The nanobody in this review covers a mixed surface on an archaeal thioredoxin-like fold domain-containing protein: strands bearing hydrophobic side chains, bordered by acidic loops and two helices. All structures and binding outcomes here come from modelled complexes, not from measurement.

Target: MVLKSDRLFNSCKSMECRQKSRNERQAEVRIMTKKNANNNVLTVFTMPNCPNCPKVKEKCEEISKELGLEFKIVNIKEDPLEGLMYQVMETPSIALNDETLFFAENPSRAEIKKAIKMNLK

Starting nanobody: DVQLQESGGGLVQAGGSLRLSCAASGSISSFRLVGWWRQAPGKEREFVARIRNGKVDRLADSVKGRFTISIDSAENTLALQMNRLKPEDTAVYYCFALGYRRYWGQGTQVTVSS

Computed backbone of the complex, before any changes:
């Protein structure tokens, strides 16, 4: 069973984090998430032995910082159900929120930004 | 906004053929991807076939050799020719188009009886 992307959260995986003080958890949540006003999420879908995945991850991480988006990476071998929910069976793929906009592609930064801007909430 | 409308679904005996068409309000050939997905009752929508930049890009393994995807430029339609149909092909079939926005049709029911 694939559980989750390493980049989604820095800290929400620990039972100790959830069992400790409410104040510690609230502070940790504030540190872990920086959301734009409309909570837009840019997701890159990856798998092992994916030659274009490093380049697409780098481009999307840079773009997410530039545009103030939450950034998430999903390894579809580790989380195949999430891949299926986004209609992703090949990598790299890119989604904004719950809609996959690039399937098995290595688009330019300009193409990614254009697709994001046309689909922001 | 682009609108997509499927047609050609229906009831067919196993071993038979159907041809689905998808009409678009804009130029079908201008999209980066166009294709067909399907959804059987109780299942997630699954990929069937796609054309990328005007060229056949991929068909699902379950339909290779039986289904053919094409663009009819004269009619401005995306087509799916489905031959040697099986009961397992029973689903609602959706046309989709992807430029910088994703568009889905309303779907057309295909039912393959044994």
């Amino acid at each position: 069973m694939v559980l989750k992307s390493d980049r989604l959260f820095n800290s929400c995986k620990s039972m100790e984090c959830r069992q400790k003080s409410r104040n510690e958890r609230q502070a940790e949540v504030r540190i872990m998430t920086k959301k734009n006003a409309n909570n837009n999420v840019l997701t890159v879908f990856t798998m092992p032995n994916c030659p274009n995945c490093p380049k697409v991850k780098e481009k999307c991480e840079e773009i997410s910082k530039e545009l103030g988006l939450e950034f998430k990476i999903v390894n579809i071998k580790e989380d195949p159900l999430e891949g299926l929910m986004y209609q992703v069976m090949e990598t790299p793929s890119i989604a904004l929120n719950d809609e996959t906009l690039f399937f098995a592609e290595n688009p330019s930064r300009a193409e990614i930004k254009k697709a994001i801007k046309m689909n922001l909430k | 906004d682009v609108q997509l409308q499927e047609s050609g679904g229906g009831l067919v005996q196993a071993g038979g053929s159907l041809r689905l068409s998808c009409a678009a309000s804009g130029s079908i050939s201008s999209f980066r991807l166009v294709g067909w997905w399907r959804q059987a009752p109780g299942k997630e929508r699954e990929f069937v076939a796609r054309i990328r930049n005007g060229k056949v890009d991929r068909l699902a393994d379950s339909v290779k050799g039986r289904f053919t995807i094409s663009i009819d430029s004269a009619e401005n339609t995306l087509a799916l020719q489905m031959n040697r149909l099986k009961p397992e092909d029973t689903a609602v079939y959706y046309c989709f188009a992807l430029g910088y926005r994703r568009y889905w049709g309303q779907g057309t029911q295909v039912t393959v009886s044994s």

Numbering is sequential along each chain, not by an antibody scheme. Mutations are always in the binder, and target residues are marked as such.

## Trial 1: Gly99Asp + Tyr100Phe

In CDR3, Gly99 has no steady contact, while Tyr100 rests on the target's helical Glu111, Lys114, Ala115 and Met118, its backbone hydrogen-bonding to target Asn119. Applied together, the mutations yield a tighter predicted binder, and both carry forward as the running best.

Phe100 keeps those contacts and adds target Phe102, and binder Arg102 gains target Leu101. Dropping the hydroxyl may suit this largely nonpolar patch, though Asp99, without steady contacts, could help by shaping the loop.

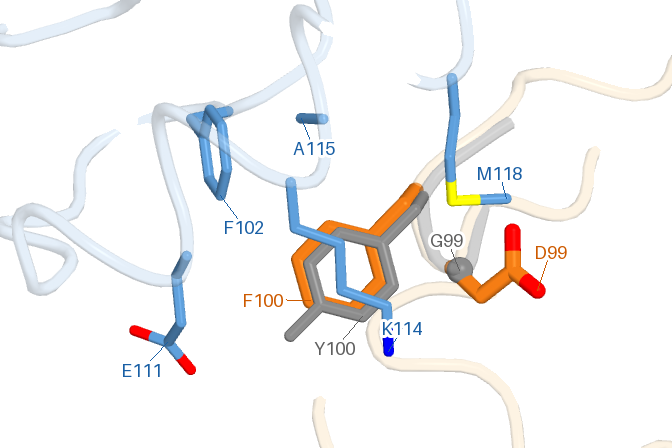
Tyr100Phe and Gly99Asp near target Phe102, Lys114 and Met118, with old side chains gray, new ones orange and target residues blue. Here and below, any dashes link polar atoms that lie close in one sampled model; some don't hold up in repeat predictions, and the text doesn't count them.

## Trial 2: Arg52Thr + Arg101Glu

Arg52 in CDR2 hydrogen-bonds to the target's Phe103 backbone and salt-bridges target Glu105; Arg101 in CDR3 lies against target Met118. The pair appears severely detrimental to predicted binding.

No reliable pose emerges. Removing two positive charges and adding a negative one plausibly suits this acidic surface poorly.

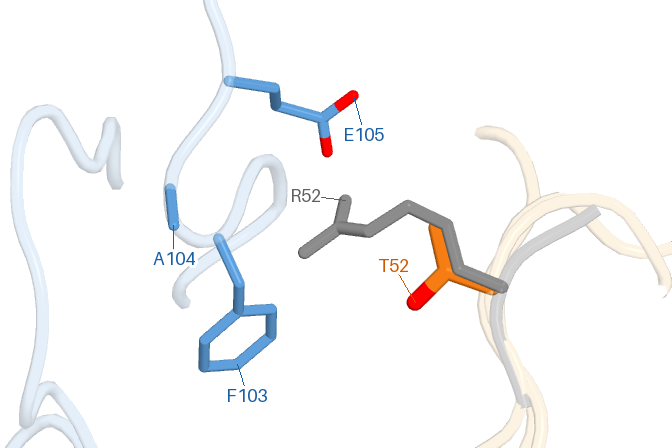
Arg52Thr, overlaid on the earlier pose, near target Phe103 and Glu105.

## Trial 3: Leu33Pro + Phe100Tyr

Leu33 in CDR1 touches target Phe103, and Phe100 spans target Phe102 and the helix. Versus the running best, this variant is predicted to bind far more weakly.

Its placement is uncertain. The starting design accommodates Tyr100, so suspicion falls on proline, which may distort CDR1.

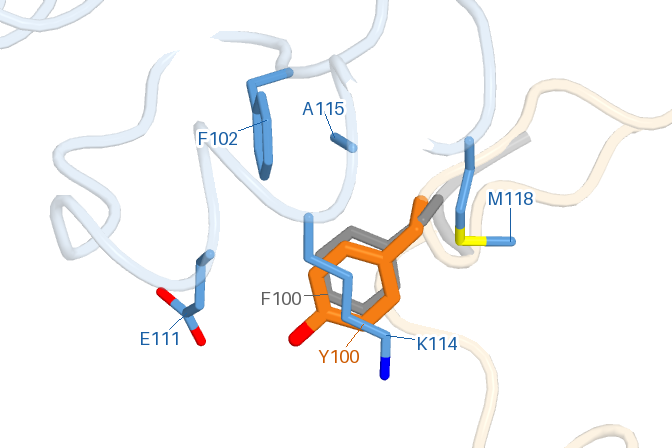
Phe100Tyr near target Phe102, Lys114 and Met118.

## Trial 4: Arg52Glu + Phe100Val

Arg52 pairs with target Glu105, and Phe100 covers the helical patch. What these mutations produce is much weaker predicted binding.

The model settles on no convincing complex. Glutamate would likely repel target Glu105, and valine would cover less of the helix than a ring.

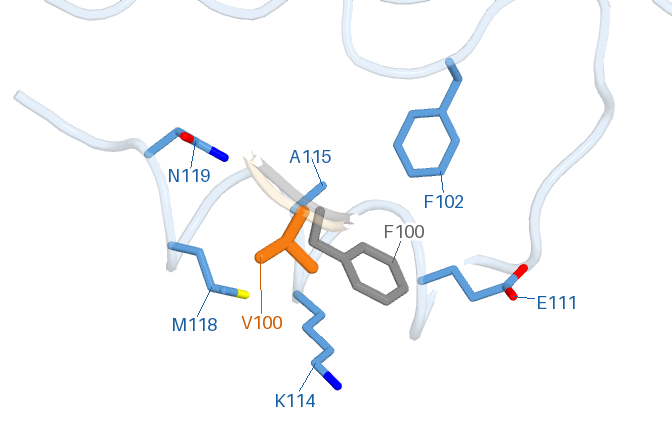
Phe100Val, overlaid on the earlier pose, near target Phe102, Ala115 and Met118.

## Trial 5: Leu33Phe + Arg50Lys

Leu33 contacts target Phe103, while Arg50 in CDR2 salt-bridges target Glu90. Relative to the running best, predicted binding deteriorates.

Phe33 meets target Phe103 and Glu105, but Lys50 only grazes Phe103, and binder Asp57 now lies near the like-charged target Glu90. The Arg50 and Arg52 salt bridges vanish, as do the contacts of binder Phe96 with target Phe103 and binder Arg102 with target Leu101. Keeping a positive charge seems insufficient, although the bulkier Phe33 may share responsibility.

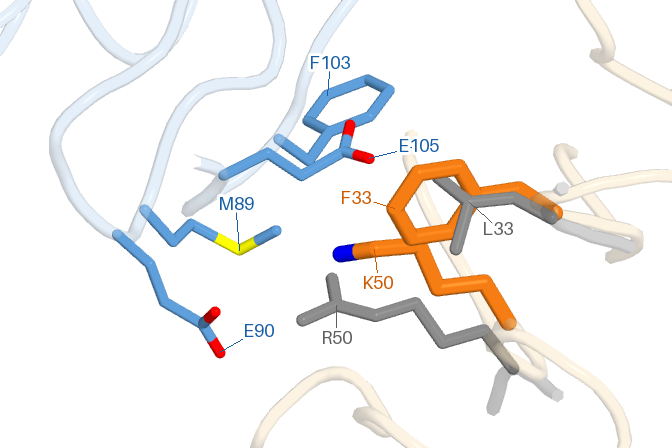
Leu33Phe and Arg50Lys near target Glu90, Phe103 and Glu105.

## Trial 6: Arg58Pro + Arg101Tyr

Arg58 in CDR2 packs against and salt-bridges target Glu90; Arg101 touches target Met118. These mutations yield a far looser predicted binder.

The pose shifts, with Tyr101 meeting target Met118 and Asn119 and Pro58 making no lasting contact. Binder Arg52 switches from target Glu105 to Glu90 and binder Arg102 bridges to target Glu99, while Arg50 loses its bridge and Phe96 leaves target Phe103. The new pairings apparently cannot replace the original network.

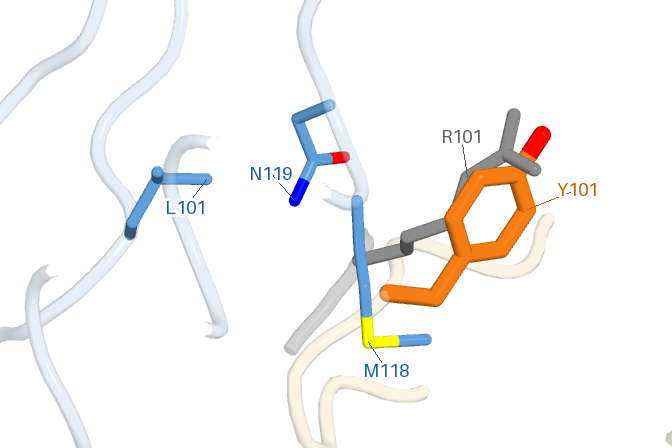
Arg101Tyr near target Leu101, Met118 and Asn119.

## Trial 7: Arg52Ile + Leu98Glu

Arg52 holds target Phe103 and Glu105, and Leu98 in CDR3 sits on the strand residues Leu101 and Phe103 of the target. The combination appears highly detrimental to predicted binding.

No dependable pose is found. Besides the loss of Arg52's polar bonds, burying a carboxylate against hydrophobic side chains is probably costly.

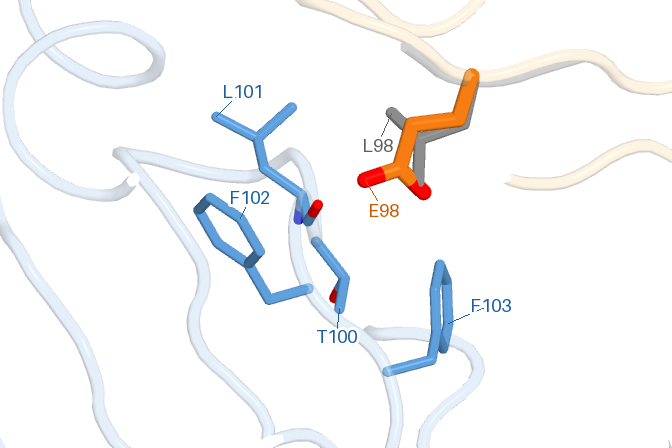
Leu98Glu, overlaid on the earlier pose, near target Leu101 and Phe103.

## Trial 8: Leu33Lys + Arg52Gly

Both original residues engage target Phe103, Leu33 by packing and Arg52 through a backbone hydrogen bond. Against the running best, the variant is expected to bind much more weakly.

The binding mode is unresolved. Lysine brings charge to a nonpolar contact and glycine cannot reach target Glu105; either could matter.

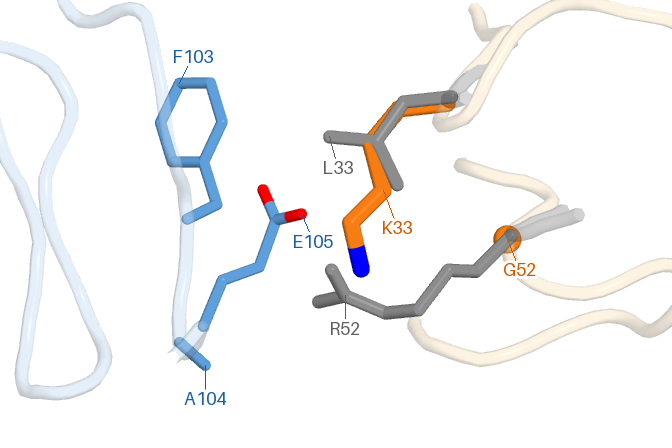
Arg52Gly and Leu33Lys near target Phe103, Ala104 and Glu105.

## Trial 9: Arg52Ile + Arg102Tyr

Arg52 bridges to target Glu105, while Arg102 in CDR3 hydrogen-bonds to target Gln87 and lies along target Glu99 and Leu101. The mutations produce weaker predicted binding.

In a shifted pose, Ile52 touches target Phe103, and Tyr102 keeps the packing but trades Gln87 for the target's Thr100 backbone. Binder Arg50 loses its bridge to target Glu90, Arg58 its packing there, and Phe47 its contact with target Met89. Ile52 thus permits a pose, suggesting that Glu98 contributes to the uncertain placement in trial 7.

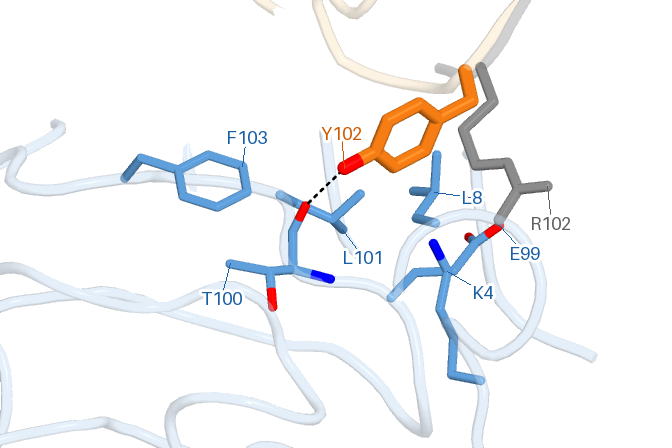
Arg102Tyr, with the old binder overlaid on the new pose, near target Glu99, Thr100 and Leu101.

## Trial 10: Arg58Trp + Phe100Gly

Arg58 pairs with target Glu90, and Phe100 lies on the helix. With these mutations, predicted binding deteriorates sharply.

The binder cannot be placed reliably. Tryptophan offers no salt bridge and glycine no side chain, so two separate anchors are probably lost.

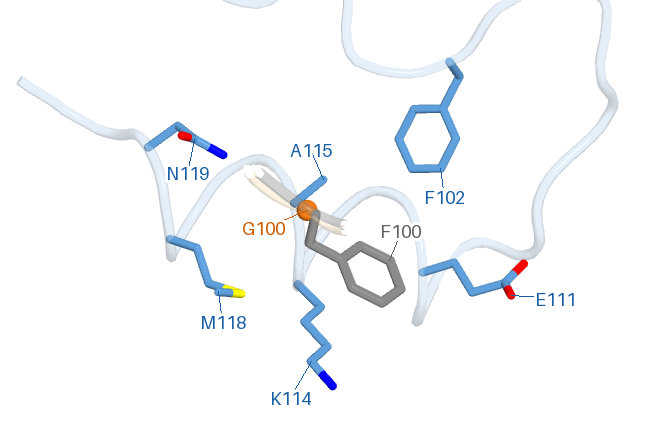
Phe100Gly, overlaid on the earlier pose, near target Phe102, Lys114 and Met118.

## Trial 11: Arg32Gln + Leu33Lys

Arg32 in CDR1 hydrogen-bonds to the target's Leu101 backbone, rests on target Phe102 and salt-bridges target Glu105; Leu33 touches target Phe103. The changes yield a much looser predicted binder.

No trustworthy pose results. Net charge is unchanged, which suggests that the position and shape of the charged side chain matter.

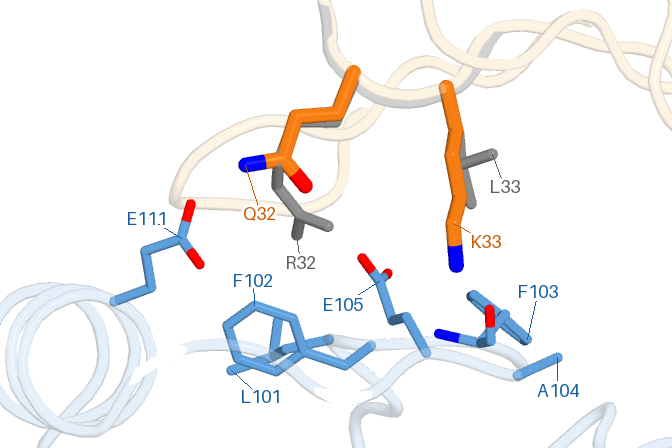
Arg32Gln and Leu33Lys, overlaid on the earlier pose, near target Leu101, Phe103 and Glu105.

## Trial 12: Arg50Trp + Arg102Ser

Arg50 pairs with target Glu90, and Arg102 contacts target Gln87, Glu99 and Leu101. The pair appears detrimental to predicted binding.

Trp50 settles against target Met89 and Phe103, while Ser102 hydrogen-bonds to target Glu99. These contacts seemingly fail to repay the lost salt bridge and arginine's longer reach.

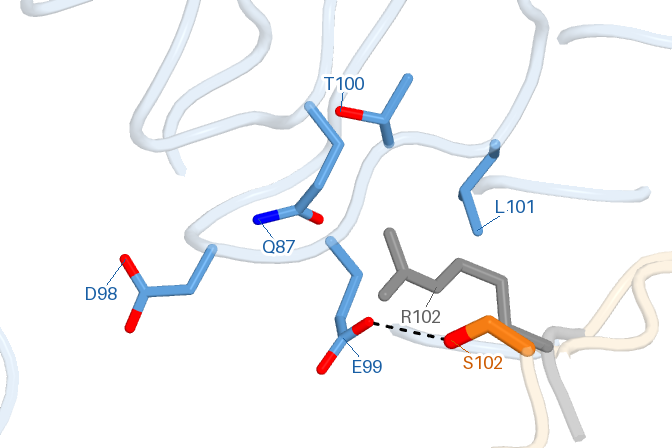
Arg102Ser near target Gln87, Glu99 and Leu101.

## Trial 13: Phe100Leu + Arg101Asn

Both original residues touch target Met118, with Phe100 covering more of the helix. Versus the running best, the variant is predicted to bind far more weakly.

Its position remains undefined. Hydrophobicity alone may not replace a flat ring, though the shorter, neutral Asn101 confounds that reading.

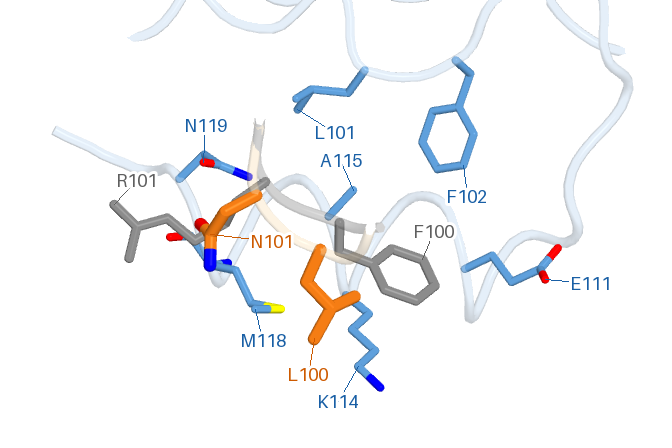
Phe100Leu and Arg101Asn, overlaid on the earlier pose, near target Phe102, Met118 and Asn119.

## Trial 14: Leu98Phe + Arg101Leu

Leu98 sits on target Leu101 and Phe103, and Arg101 on target Met118. What the mutations produce is greatly weakened predicted binding.

There is no credible pose to inspect. A ring may crowd the strand, and Leu101 removes a positive charge from the binder.

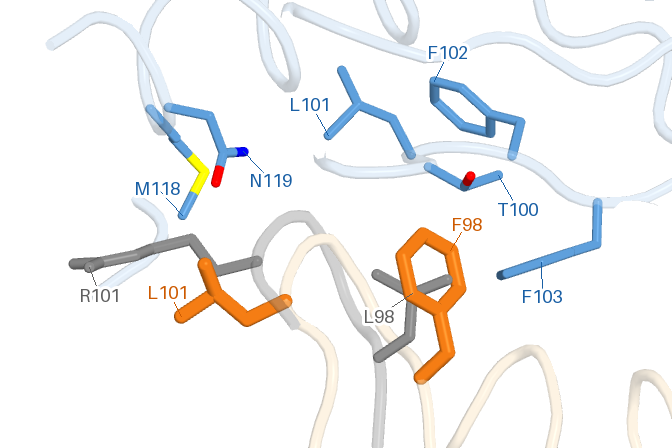
Leu98Phe and Arg101Leu near target Leu101, Phe103 and Met118.

## Trial 15: Arg32Tyr + Phe100Lys

Arg32 and Phe100 both contact target Phe102, with Arg32 also bridging to target Glu105. Relative to the running best, predicted binding falls steeply.

The complex is poorly defined. Tyrosine cannot make the salt bridge, and Lys100 would bring like charge near target Lys114.

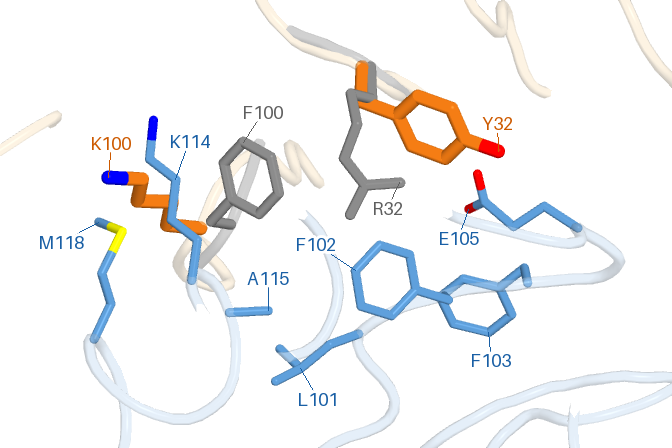
Phe100Lys and Arg32Tyr, overlaid on the earlier pose, near target Phe102, Glu105 and Lys114.

## Trial 16: Phe96Leu + Leu98Ile

Both CDR3 residues touch target Phe103, and Leu98 also meets target Leu101. The mutations yield a tighter predicted binder and carry forward into the running best.

Leu96 and Ile98 keep the same partners, while the binder's framework Trp37 gains target Phe103 and Trp104 gains target Gln87. Binder Phe47, Phe100 and Arg102 lose target Met89, Phe102 and Leu101, respectively. Compact aliphatic side chains may let the framework sit closer, but neither mutation is tested alone.

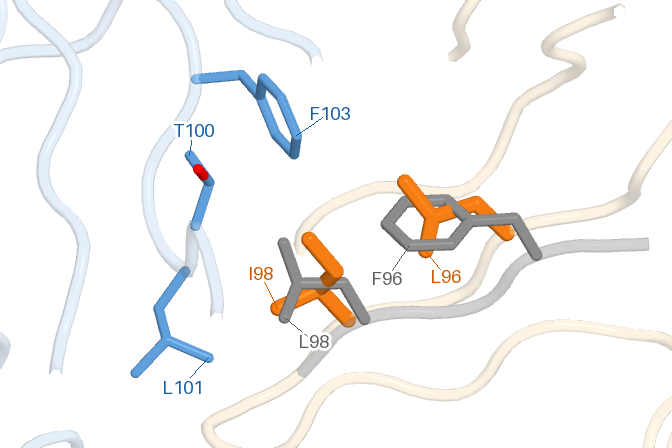
Leu98Ile and Phe96Leu near target Leu101 and Phe103.

## Trial 17: Arg32Trp + Arg52His

Both arginines salt-bridge target Glu105 and hydrogen-bond to the target's strand backbone. The substitutions appear strongly detrimental to predicted binding.

No reliable arrangement emerges. Tryptophan and mostly neutral histidine would likely leave Glu105 without either charged partner.

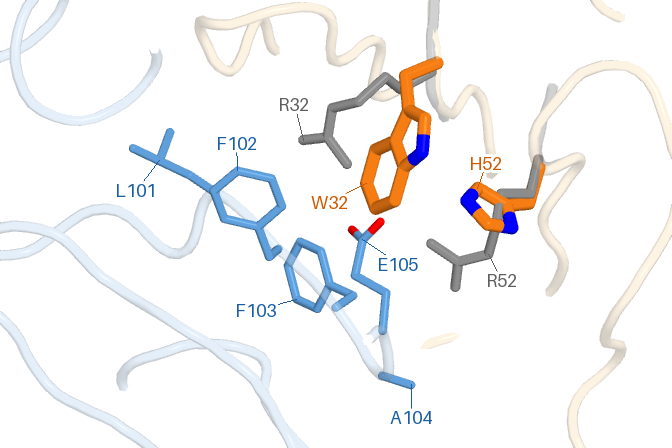
Arg32Trp and Arg52His, overlaid on the earlier pose, near target Leu101, Phe103 and Glu105.

## Trial 18: Ile98Tyr + Arg102Lys

Ile98 rests on target Leu101 and Phe103; Arg102 hydrogen-bonds to target Gln87 and touches target Glu99. Against the running best, the variant is expected to bind much more weakly.

The pose is indeterminate. Tyrosine may be too bulky here, as suspected for phenylalanine, and lysine lacks arginine's hydrogen-bonding geometry.

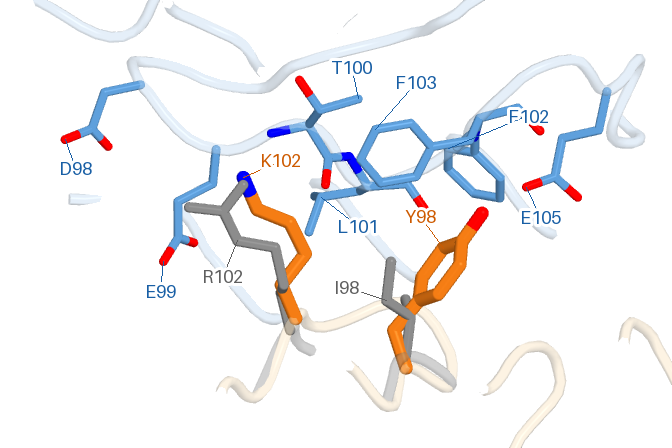
Arg102Lys and Ile98Tyr, overlaid on the earlier pose, near target Glu99, Leu101 and Phe103.

## What this target wants

The best design comes from trial 16 and carries Phe96Leu + Leu98Ile + Gly99Asp + Tyr100Phe. Its modelled interface is confident, and its predicted binding is far better than the start's.

Final nanobody: DVQLQESGGGLVQAGGSLRLSCAASGSISSFRLVGWWRQAPGKEREFVARIRNGKVDRLADSVKGRFTISIDSAENTLALQMNRLKPEDTAVYYCLAIDFRRYWGQGTQVTVSS

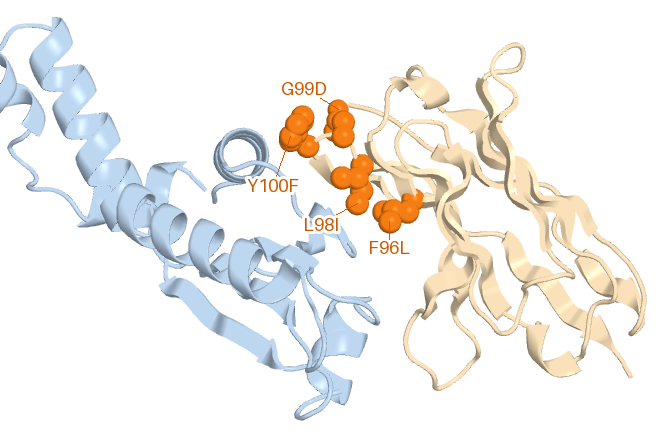
The final complex, with the target pale blue, the binder pale orange and side chains differing from the start as orange spheres.

The predictions favor a hydrophobic center ringed by arginines. Around target Leu101 and Phe103, they favor aliphatic side chains at binder positions 33, 96 and 98, supported by Trp37. On the target helix, they favor phenylalanine at binder position 100, with Arg101 beside target Met118. At the rim, they favor binder Arg32 and Arg52 for target Glu105 and the strand backbone, Arg50 and Arg58 for target Glu90, and Arg102 for target Gln87 and Glu99.

Because every trial pairs two mutations, individual preferences remain inferences. On that basis, the predictions argue against replacing these arginines, even with lysine, putting charge or rings at 33 or 98, introducing proline at 33 or 58, and giving up the aromatic ring at 100.